# Substitutions in a minibinder against a bacterial four-helix bundle protein

Target, a bacterial four-helix bundle protein: MPGQALEKRTKAFAVRVIRFVESLSLSRAMESVRVQLIRAATSIGANYREANRAESKKDFLHKVSIVGKEASETFYWLELMDALGLGDSAERMALIQECNESVAIFTRIGRTLKTRLSRSRSRLGLGRGRRKERSSDRGTQTQP

Starting minibinder: QDELDSLLKQLKSSSRFSGLKVDDDEAFDLLSFFSKNFSKESPSEVVDAVLHVLEILQKFDNDDDDDDDFDFE

Computed backbone of the complex, before any changes:
Amino acid sequence: MPGQALEKRTKAFAVRVIRFVESLSLSRAMESVRVQLIRAATSIGANYREANRAESKKDFLHKVSIVGKEASETFYWLELMDALGLGDSAERMALIQECNESVAIFTRIGRTLKTRLSRSRSRLGLGRGRRKERSSDRGTQTQP
Amino acid sequence: QDELDSLLKQLKSSSRFSGLKVDDDEAFDLLSFFSKNFSKESPSEVVDAVLHVLEILQKFDNDDDDDDDFDFE
């Protein structure tokens, strides 16, 4: 199944974040952070699934950039919880690491697609005249 | 004997790979990146992720959207 590994991974991450947050007793001041963390964390997988249904390069890149943005936002909220010492420290650090890897993965996917497609190799290809006899027509003689 | 060499062999043996026009350097680069960021996943999951990216690249290869810096912000 194409993309299934990342779809599973991002879903598992969201579940793990929800369970972590449910284990916390948060002050009223932290309630908005809880809501934003869960929203951002669950949006990673949701938007990745939409990216996998893209029908154009532009649509895919747009959706993958949203995935990366949501992963970066999730990372920030987890860092806030780390600075405040909230929850189990081992689980918090594991979530931060997983989130950081998600940011790296989706950023690389976007860059790879842009880098490959921006090299005019695929756009111009070799045209139809790819098979040039003996390969020596660019004003330079072949000399065996 | 390297893990990356093993992953490259798995990638190239996949029937999904045989239909792709991909640079070996590009494939190796993606395998290296994904193996580091999929440290908890099996080799077949790493290969699946790389194949997925390569299939996306080829799917949109003839897309007229060759802009090198739109919407990425």
């Amino acid at each position: 199944m194409p993309g299934q590994a990342l779809e599973k991974r991002t879903k598992a991450f969201a579940v793990r974040v929800i369970r972590f947050v449910e284990s916390l007793s948060l002050s009223r001041a932290m309630e908005s952070v809880r809501v934003q963390l869960i929203r951002a964390a669950t949006s990673i997988g949701a938007n990745y699934r939409e990216a996998n249904r893209a029908e154009s390069k532009k649509d895919f890149l747009h959706k993958v950039s949203i995935v990366g943005k949501e992963a970066s936002e999730t990372f920030y909220w987890l860092e806030l919880m780390d600075a405040l010492g909230l929850g189990d420290s081992a689980e918090r650090m594991a979530l931060i690491q997983e989130c950081n890897e998600s940011v790296a993965i989706f950023t690389r996917i976007g860059r790879t697609l842009k880098t490959r497609l921006s090299r005019s190799r695929s756009r111009l290809g070799l045209g139809r005249g790819r098979r040039k006899e003996r390969s020596s027509d660019r004003g330079t003689q072949t000399q065996p | 004997q390297d893990e990356l060499d093993s992953l490259l062999k798995q990638l190239k043996s996949s029937s999904r790979f045989s239909g792709l026009k991909v640079d070996d350097d590009e494939a190796f680069d993606l395998l290296s990146f994904f193996s580091k960021n999929f440290s908890k996943e099996s080799p077949s999951e790493v290969v699946d992720a790389v194949l997925h990216v390569l299939e996306i690249l080829q799917k949109f290869d003839n897309d007229d959207d060759d802009d090198d810096d739109f919407d990425f912000e």

Every structure and outcome here is a computed prediction, not a laboratory measurement.

## Step 1: Lys40→Pro/Glu41→Leu

Lys40→Pro/Glu41→Leu is predicted to reduce affinity relative to the starting design, which remains the reference. In the binder's loop, Glu41 forms a salt bridge with target Arg9, while Lys40 sits near the like-charged target Arg16. The variant cannot be placed reliably. Losing the bridge or stiffening the loop may outweigh any relief from repulsion.

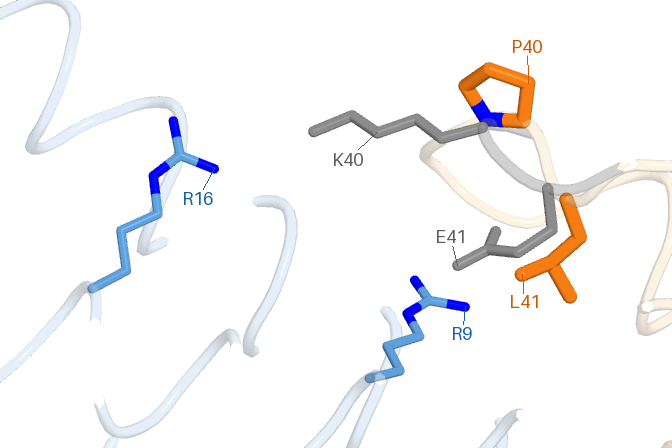
Lys40→Pro/Glu41→Leu overlaid on the reference pose near target Arg9 and Arg16, with old side chains gray, new ones orange and target residues blue. Dashes in these pictures mark polar contacts in a single prediction; the description keeps to bonds found in a majority of the models.

## Step 2: Arg16→Leu/Lys21→Glu/Glu26→Asp/Ile56→Tyr

Against the reference, this variant ranks far lower for predicted binding. Binder Arg16 only grazes target Pro2, but the Lys21 backbone and Glu26 side chain both engage target Arg116, and Ile56 rests on target Phe60. With no dependable pose for the variant, a weakened salt bridge and crowding by tyrosine are only possible explanations.

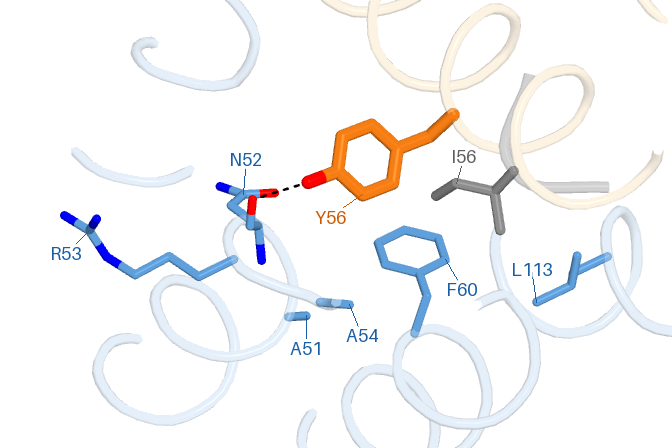
Ile56→Tyr beside target Phe60 and Leu113.

## Step 3: Arg16→Tyr/Phe60→Met

The predicted effect of Arg16→Tyr/Phe60→Met on binding is neutral, so the reference stays. Tyr16 gains packing against target Met1 and Pro2. Binder Phe60 lies against target Ser56, Lys57 and Phe60, whereas methionine keeps only Lys57 and adds Leu113. A gain at one site may offset a loss at the other.

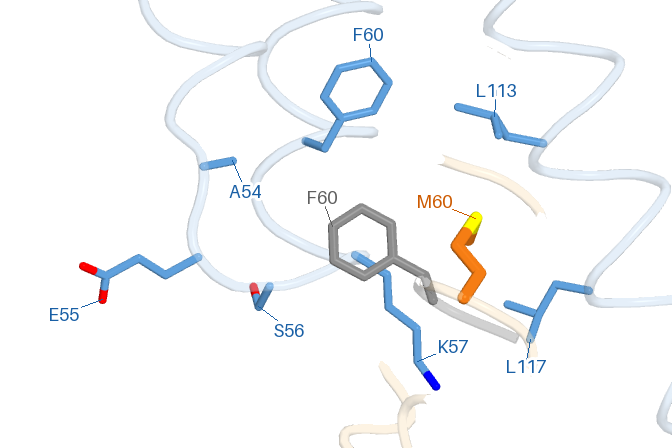
Phe60→Met near target Lys57, Phe60 and Leu113.

## Step 4: Asp29→Tyr/Glu55→Arg

Asp29→Tyr/Glu55→Arg gives a predicted affinity loss. Asp29, in binder helix 2, pairs with target Arg108, while Glu55 in helix 3 hardly reaches target Pro2. The variant's placement is uncertain, but removing the acid opposite Arg108 is a plausible cost.

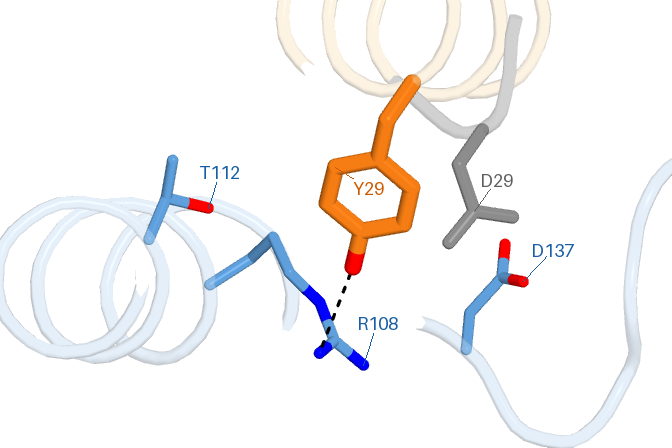
Asp29→Tyr beside target Arg108 and Thr112.

## Step 5: Arg16→Trp/Asp63→Glu

Arg16→Trp/Asp63→Glu is modelled as affinity-enhancing and becomes the reference. Two marginal contacts grow: the loop's Trp16 lies against target Met1 and Pro2, and the longer Glu63 meets target Ser56 and hydrogen-bonds to the Lys57 backbone. As the binder shifts, its Glu45 and Asp48 also engage the target's N-terminal segment, though Lys21 loses its bond to target Arg116. Either substitution could be responsible.

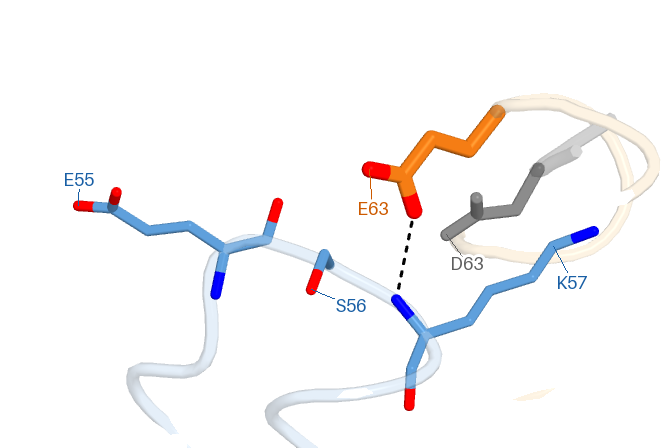
Asp63→Glu beside target Ser56 and Lys57.

## Step 6: Asp48→Trp

The Asp48→Trp variant ranks below the reference for predicted binding. Asp48, in binder helix 3, hydrogen-bonds to the backbone of target Gly3, Gln4 and Ala5. A target helix begins here, and a small carboxylate is well suited to capping its exposed amides. Tryptophan merely leans on Ala5, so losing that cap probably explains the decline.

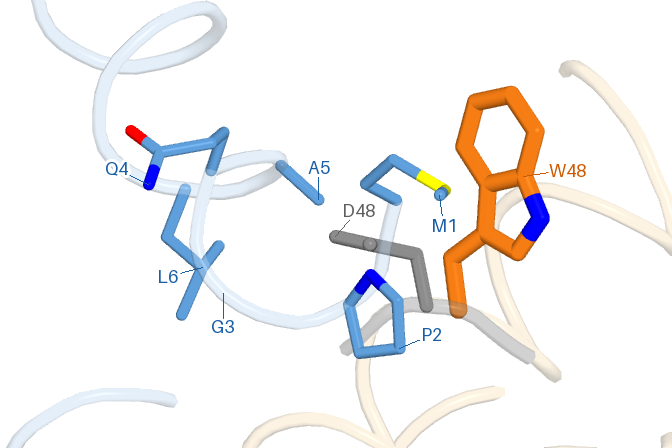
Asp48→Trp beside target Met1 through Leu6.

## Step 7: Asp29→Asn/Leu51→Glu/Leu57→His/Asp61→Ser

For this combination, the computed call on binding is unfavorable. Asn29 gives up the salt bridge to target Arg108, Glu51 loses leucine's packing on target Pro2, and Ser61 drops a faint contact with target Lys57. Leu57 lies on target Thr112, Leu113 and Arg116, while the more polar histidine trades Thr112 for Leu117. Lost charge pairing and poorer nonpolar packing may both contribute.

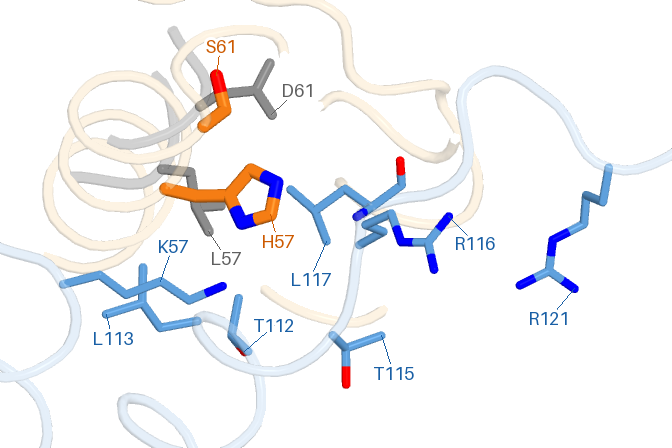
Leu57→His/Asp61→Ser near target Lys57, Leu113 and Arg116.

## Step 8: Asp48→Trp/Phe60→His

Asp48→Trp/Phe60→His brings a large predicted affinity loss. The capping aspartate is removed again, and a smaller, more polar ring replaces the one against target Ser56, Lys57 and Phe60. No trustworthy pose emerges. Since the drop exceeds that of Asp48→Trp alone, histidine probably adds a penalty of its own.

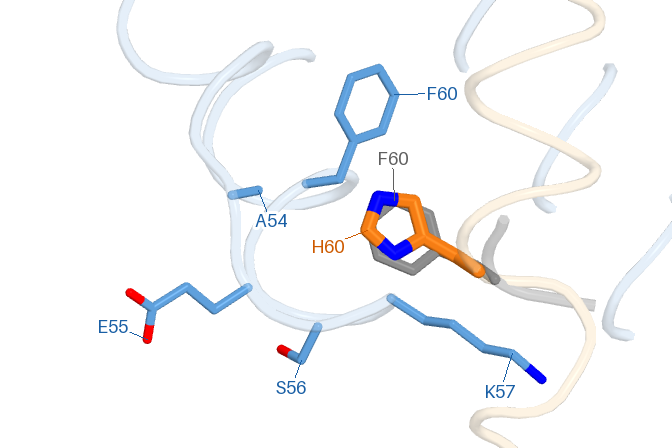
Phe60→His overlaid on the reference pose near target Ser56, Lys57 and Phe60.

## Step 9: Val53→Leu/Leu57→Ile

Val53→Leu/Leu57→Ile is predicted to enhance affinity, and both substitutions are carried forward. In binder helix 3, Leu53 keeps valine's contact with target Ile109 and extends to Thr112. Ile57, one turn along, keeps target Leu113 but releases Thr112 and Arg116. The pair may divide this largely nonpolar surface more comfortably, although the pose also moves.

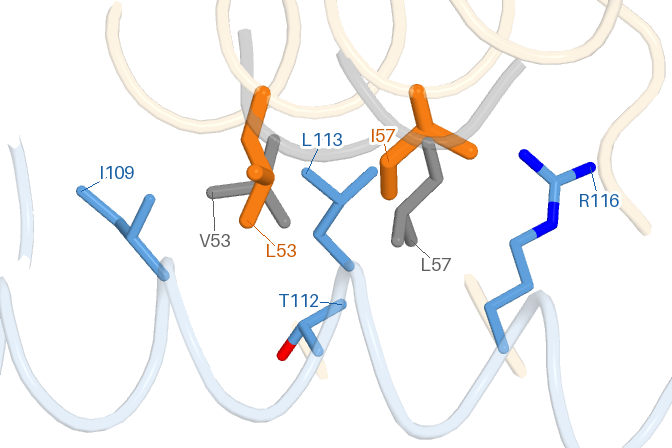
Val53→Leu/Leu57→Ile against target Ile109, Thr112, Leu113 and Arg116.

## Step 10: Asn37→Gln/His52→Trp

Asn37→Gln/His52→Trp ranks level with the reference for predicted binding and is not retained. Gln37 repeats asparagine's contacts with target Arg9 and Ile105. Trp52 preserves histidine's contacts with target Pro2, Gly3 and Asn52 and adds Leu6, Tyr48, Phe60 and Ile109. The contacts do not explain why this wider footprint brings no gain.

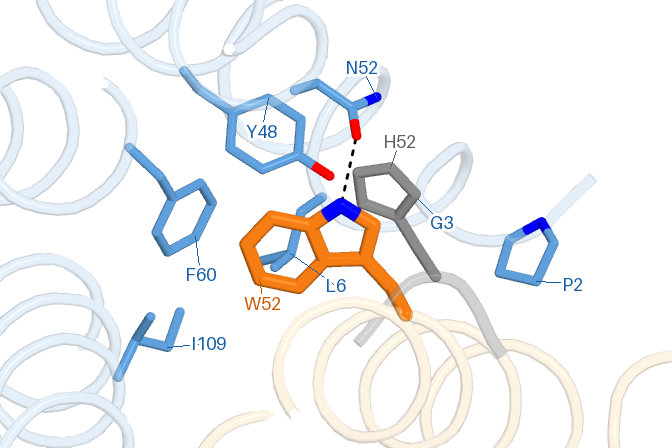
His52→Trp among target Leu6, Tyr48, Asn52 and Phe60.

## Step 11: Asn37→Val

The predicted effect of Asn37→Val on binding is favorable, and it joins the reference. Like asparagine, this helix 2 valine touches target Ile105 and bonds through its backbone to target Arg9. A compact nonpolar side chain plausibly suits isoleucine better than the amides of asparagine or glutamine. The accompanying shift also brings binder Phe38 against target Arg9.

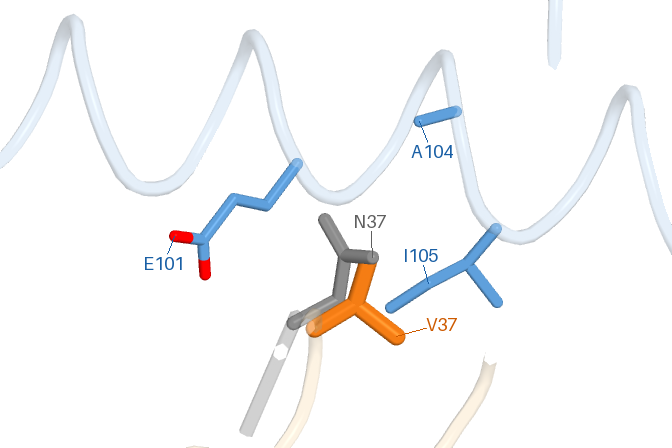
Asn37→Val beside target Glu101, Ala104 and Ile105.

## Step 12: Glu45→Asp

Glu45→Asp gives parity in predicted affinity, leaving the reference unchanged. Either acid in binder helix 3 rests on target Ala5, suggesting that the extra length matters little. Contacts gained elsewhere, with target Arg116 and Leu117, bring no evident benefit.

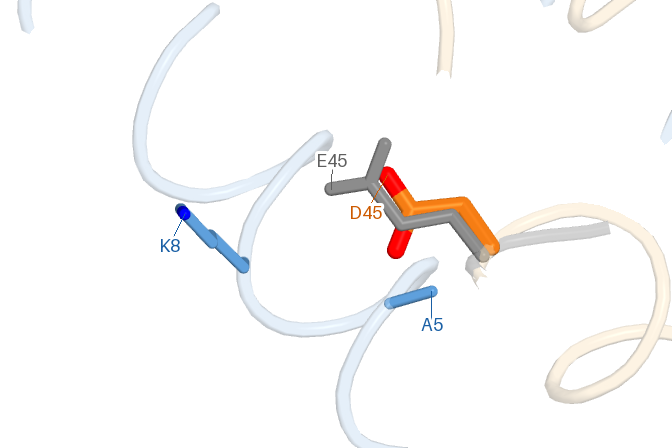
Glu45→Asp near target Ala5 and Lys8.

## Step 13: Glu26→Lys/Asp48→Glu

Glu26→Lys/Asp48→Glu is modelled as strongly affinity-reducing. Glu48 retains the backbone bonds to target Gly3, Gln4 and Ala5, but the binder moves, and its Phe34, Phe38 and Glu45 lose packing on target Ile109, Arg9 and Ala5, respectively. Lys26 settles on target Leu117, which glutamate only brushes, placing a positive charge by an arginine-rich stretch. Both repulsion and the longer cap could hurt.

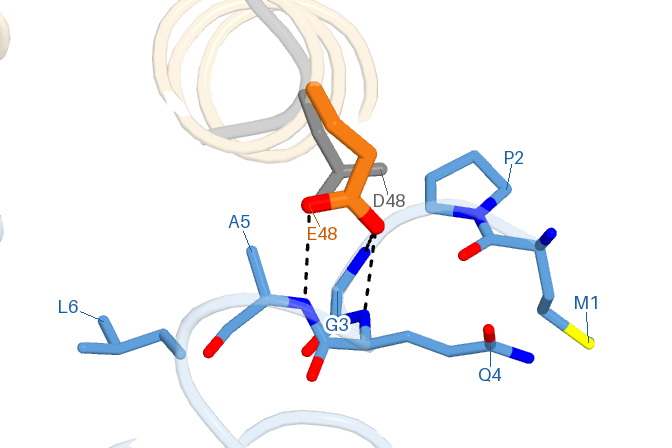
Asp48→Glu beside target Gly3, Gln4 and Ala5.

## Step 14: Asp48→Glu/Asp65→Ser

Compared with the reference, Asp48→Glu/Asp65→Ser ranks far lower for predicted binding. Ser65 loses only a glancing contact with target Arg119. Glu48 again keeps the cap while the pose shifts, costing binder Phe34, Glu45 and Leu51 packing contacts. Glutamate is never tested alone, but two similar results suggest that its extra methylene displaces the binder.

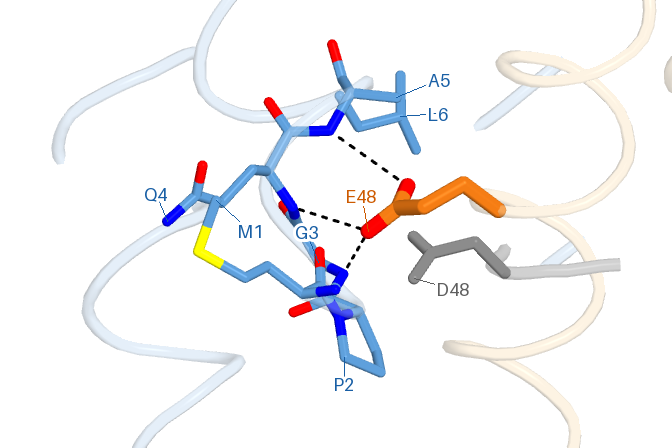
Asp48→Glu alongside target Met1 through Leu6.

## Step 15: Glu55→Asp/Lys59→Glu/Asp61→Leu/Asp65→Glu

The computed call on binding for these helix 3 substitutions is strongly unfavorable. Asp55 loses glutamate's packing on target Pro2, and Glu59 loses lysine's hydrogen bond to the backbone of target Ala54. Leu61 remains peripheral near target Arg116, and Glu65 makes no lasting contact. The first two losses offer the clearest explanation, since a shorter acid has less reach and a carboxylate cannot donate lysine's bond, but neither is isolated.

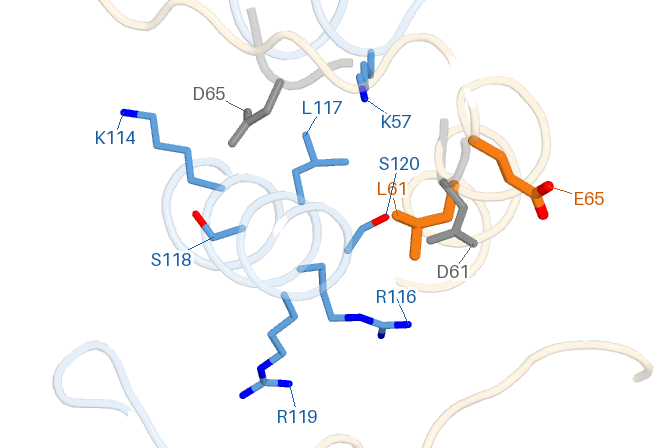
Asp61→Leu/Asp65→Glu near target Arg116, Leu117, Arg119 and Ser120.

## Step 16: His52→Tyr/Asp65→Trp

His52→Tyr/Asp65→Trp leaves predicted affinity about the same and is not adopted. Tyr52 keeps the hydrogen bond to target Asn52 and adds packing on Leu6 and Tyr48. Trp65 replaces a marginal contact with packing on target Lys57, Leu117 and Arg121. Losses elsewhere, including binder Phe34 leaving target Ile109, may cancel these additions.

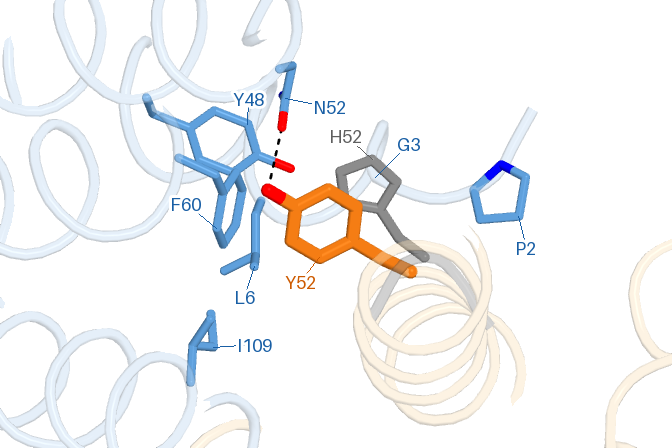
His52→Tyr among target Leu6, Tyr48 and Asn52.

## Step 17: Asp2→Ala/Phe38→Met/His52→Tyr/Phe60→Tyr

This set is predicted to enhance affinity, and all four substitutions enter the reference. Tyr52 again reaches target Leu6 and Tyr48. Tyr60 holds target Ser56, Lys57 and Phe60 while exchanging Glu55 for Leu113. Met38 only skims target Leu6, Arg9 and Ile105, where phenylalanine packs, and binder position 2 has no stable contact either way. The tyrosines look like the source of the gain, but no single substitution can be credited.

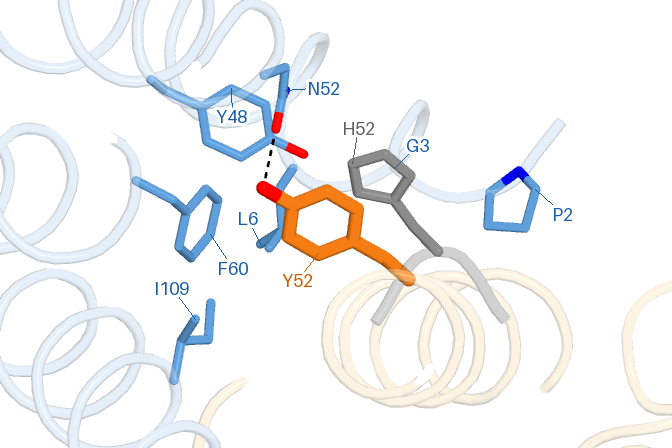
His52→Tyr near target Pro2, Leu6, Tyr48 and Asn52.

## Step 18: Leu8→Ala/Lys21→Ala/Phe33→Trp/Tyr60→Asp

This variant ranks far below the reference for predicted binding. Asp60 holds only target Lys57, abandoning Ser56, Phe60 and Leu113. Ala21 loses the backbone bond to target Arg116, while Trp33 keeps phenylalanine's partners, target Ala104, Ile105 and Arg108. Binder Trp16 also leaves the target's N-terminus. Removing the ring at 60 is a likely cost, and trimming Leu8, away from the interface, might loosen the binder's fold.

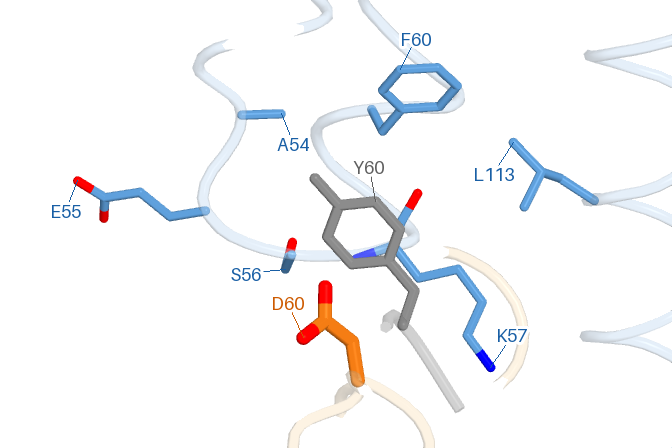
Tyr60→Asp near target Ser56, Lys57, Phe60 and Leu113.

## Step 19: Phe70→Asp

The predicted effect of Phe70→Asp on binding is neutral, and the reference stands. Neither residue in the binder's tail holds a lasting target contact, which probably explains why such different chemistry is tolerated.

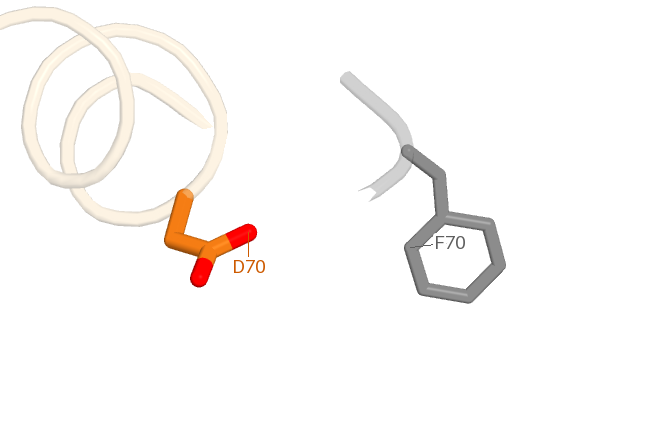
Phe70→Asp with the reference binder overlaid on the new pose and no target residue near enough to draw.

## The resulting design

The best design comes from step 17 and ranks far above the start for predicted binding, with a confidently modelled interface. It carries Asp2→Ala/Arg16→Trp/Asn37→Val/Phe38→Met/His52→Tyr/Val53→Leu/Leu57→Ile/Phe60→Tyr/Asp63→Glu.

Its sequence: QAELDSLLKQLKSSSWFSGLKVDDDEAFDLLSFFSKVMSKESPSEVVDAVLYLLEIIQKYDNEDDDDDDFDFE

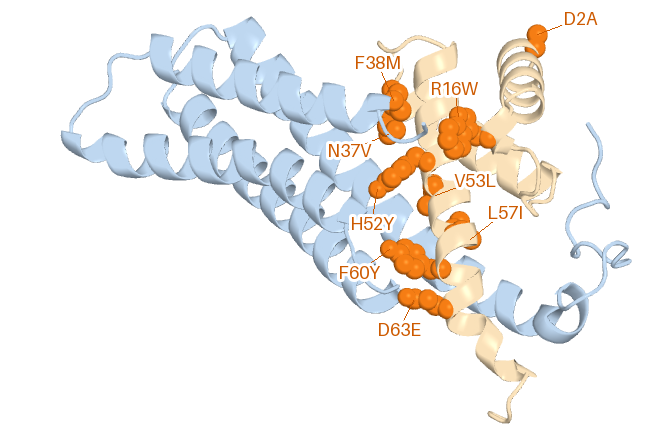
The whole complex, with the target pale blue, the binder pale orange and side chains that differ from the start as orange spheres.

## What the predictions favor

The predictions favor a nonpolar center built from two binder helices. In helix 2, Phe33, Phe34 and a compact Val37 cover target Ile105. In helix 3, aliphatic residues at 53, 56 and 57 cover target Ile109, Thr112, Leu113 and Phe60. Binder position 52 suits a ring that can hydrogen-bond to target Asn52, and position 60 suits a large, mostly nonpolar side chain such as tyrosine or phenylalanine.

At the target's N-terminus, they favor a short capping aspartate at binder position 48, and the best design adds Trp16 against target Met1 and Pro2. Around the rim, binder Glu26, Asp29 and Glu41 pair with target arginines 116 and 119, 108 and 9, respectively, while Glu63 reaches the backbone of target Lys57.

The clearest thing to avoid is enlarging Asp48, even to glutamate. Variants that neutralize or reverse the salt-bridging acids, or put histidine at 57 or histidine or aspartate at 60, also rank lower, though always alongside other substitutions. Extra bulk is no guarantee of better predicted binding: the variants with tryptophan at 52 or 65 touch more of the target without ranking higher.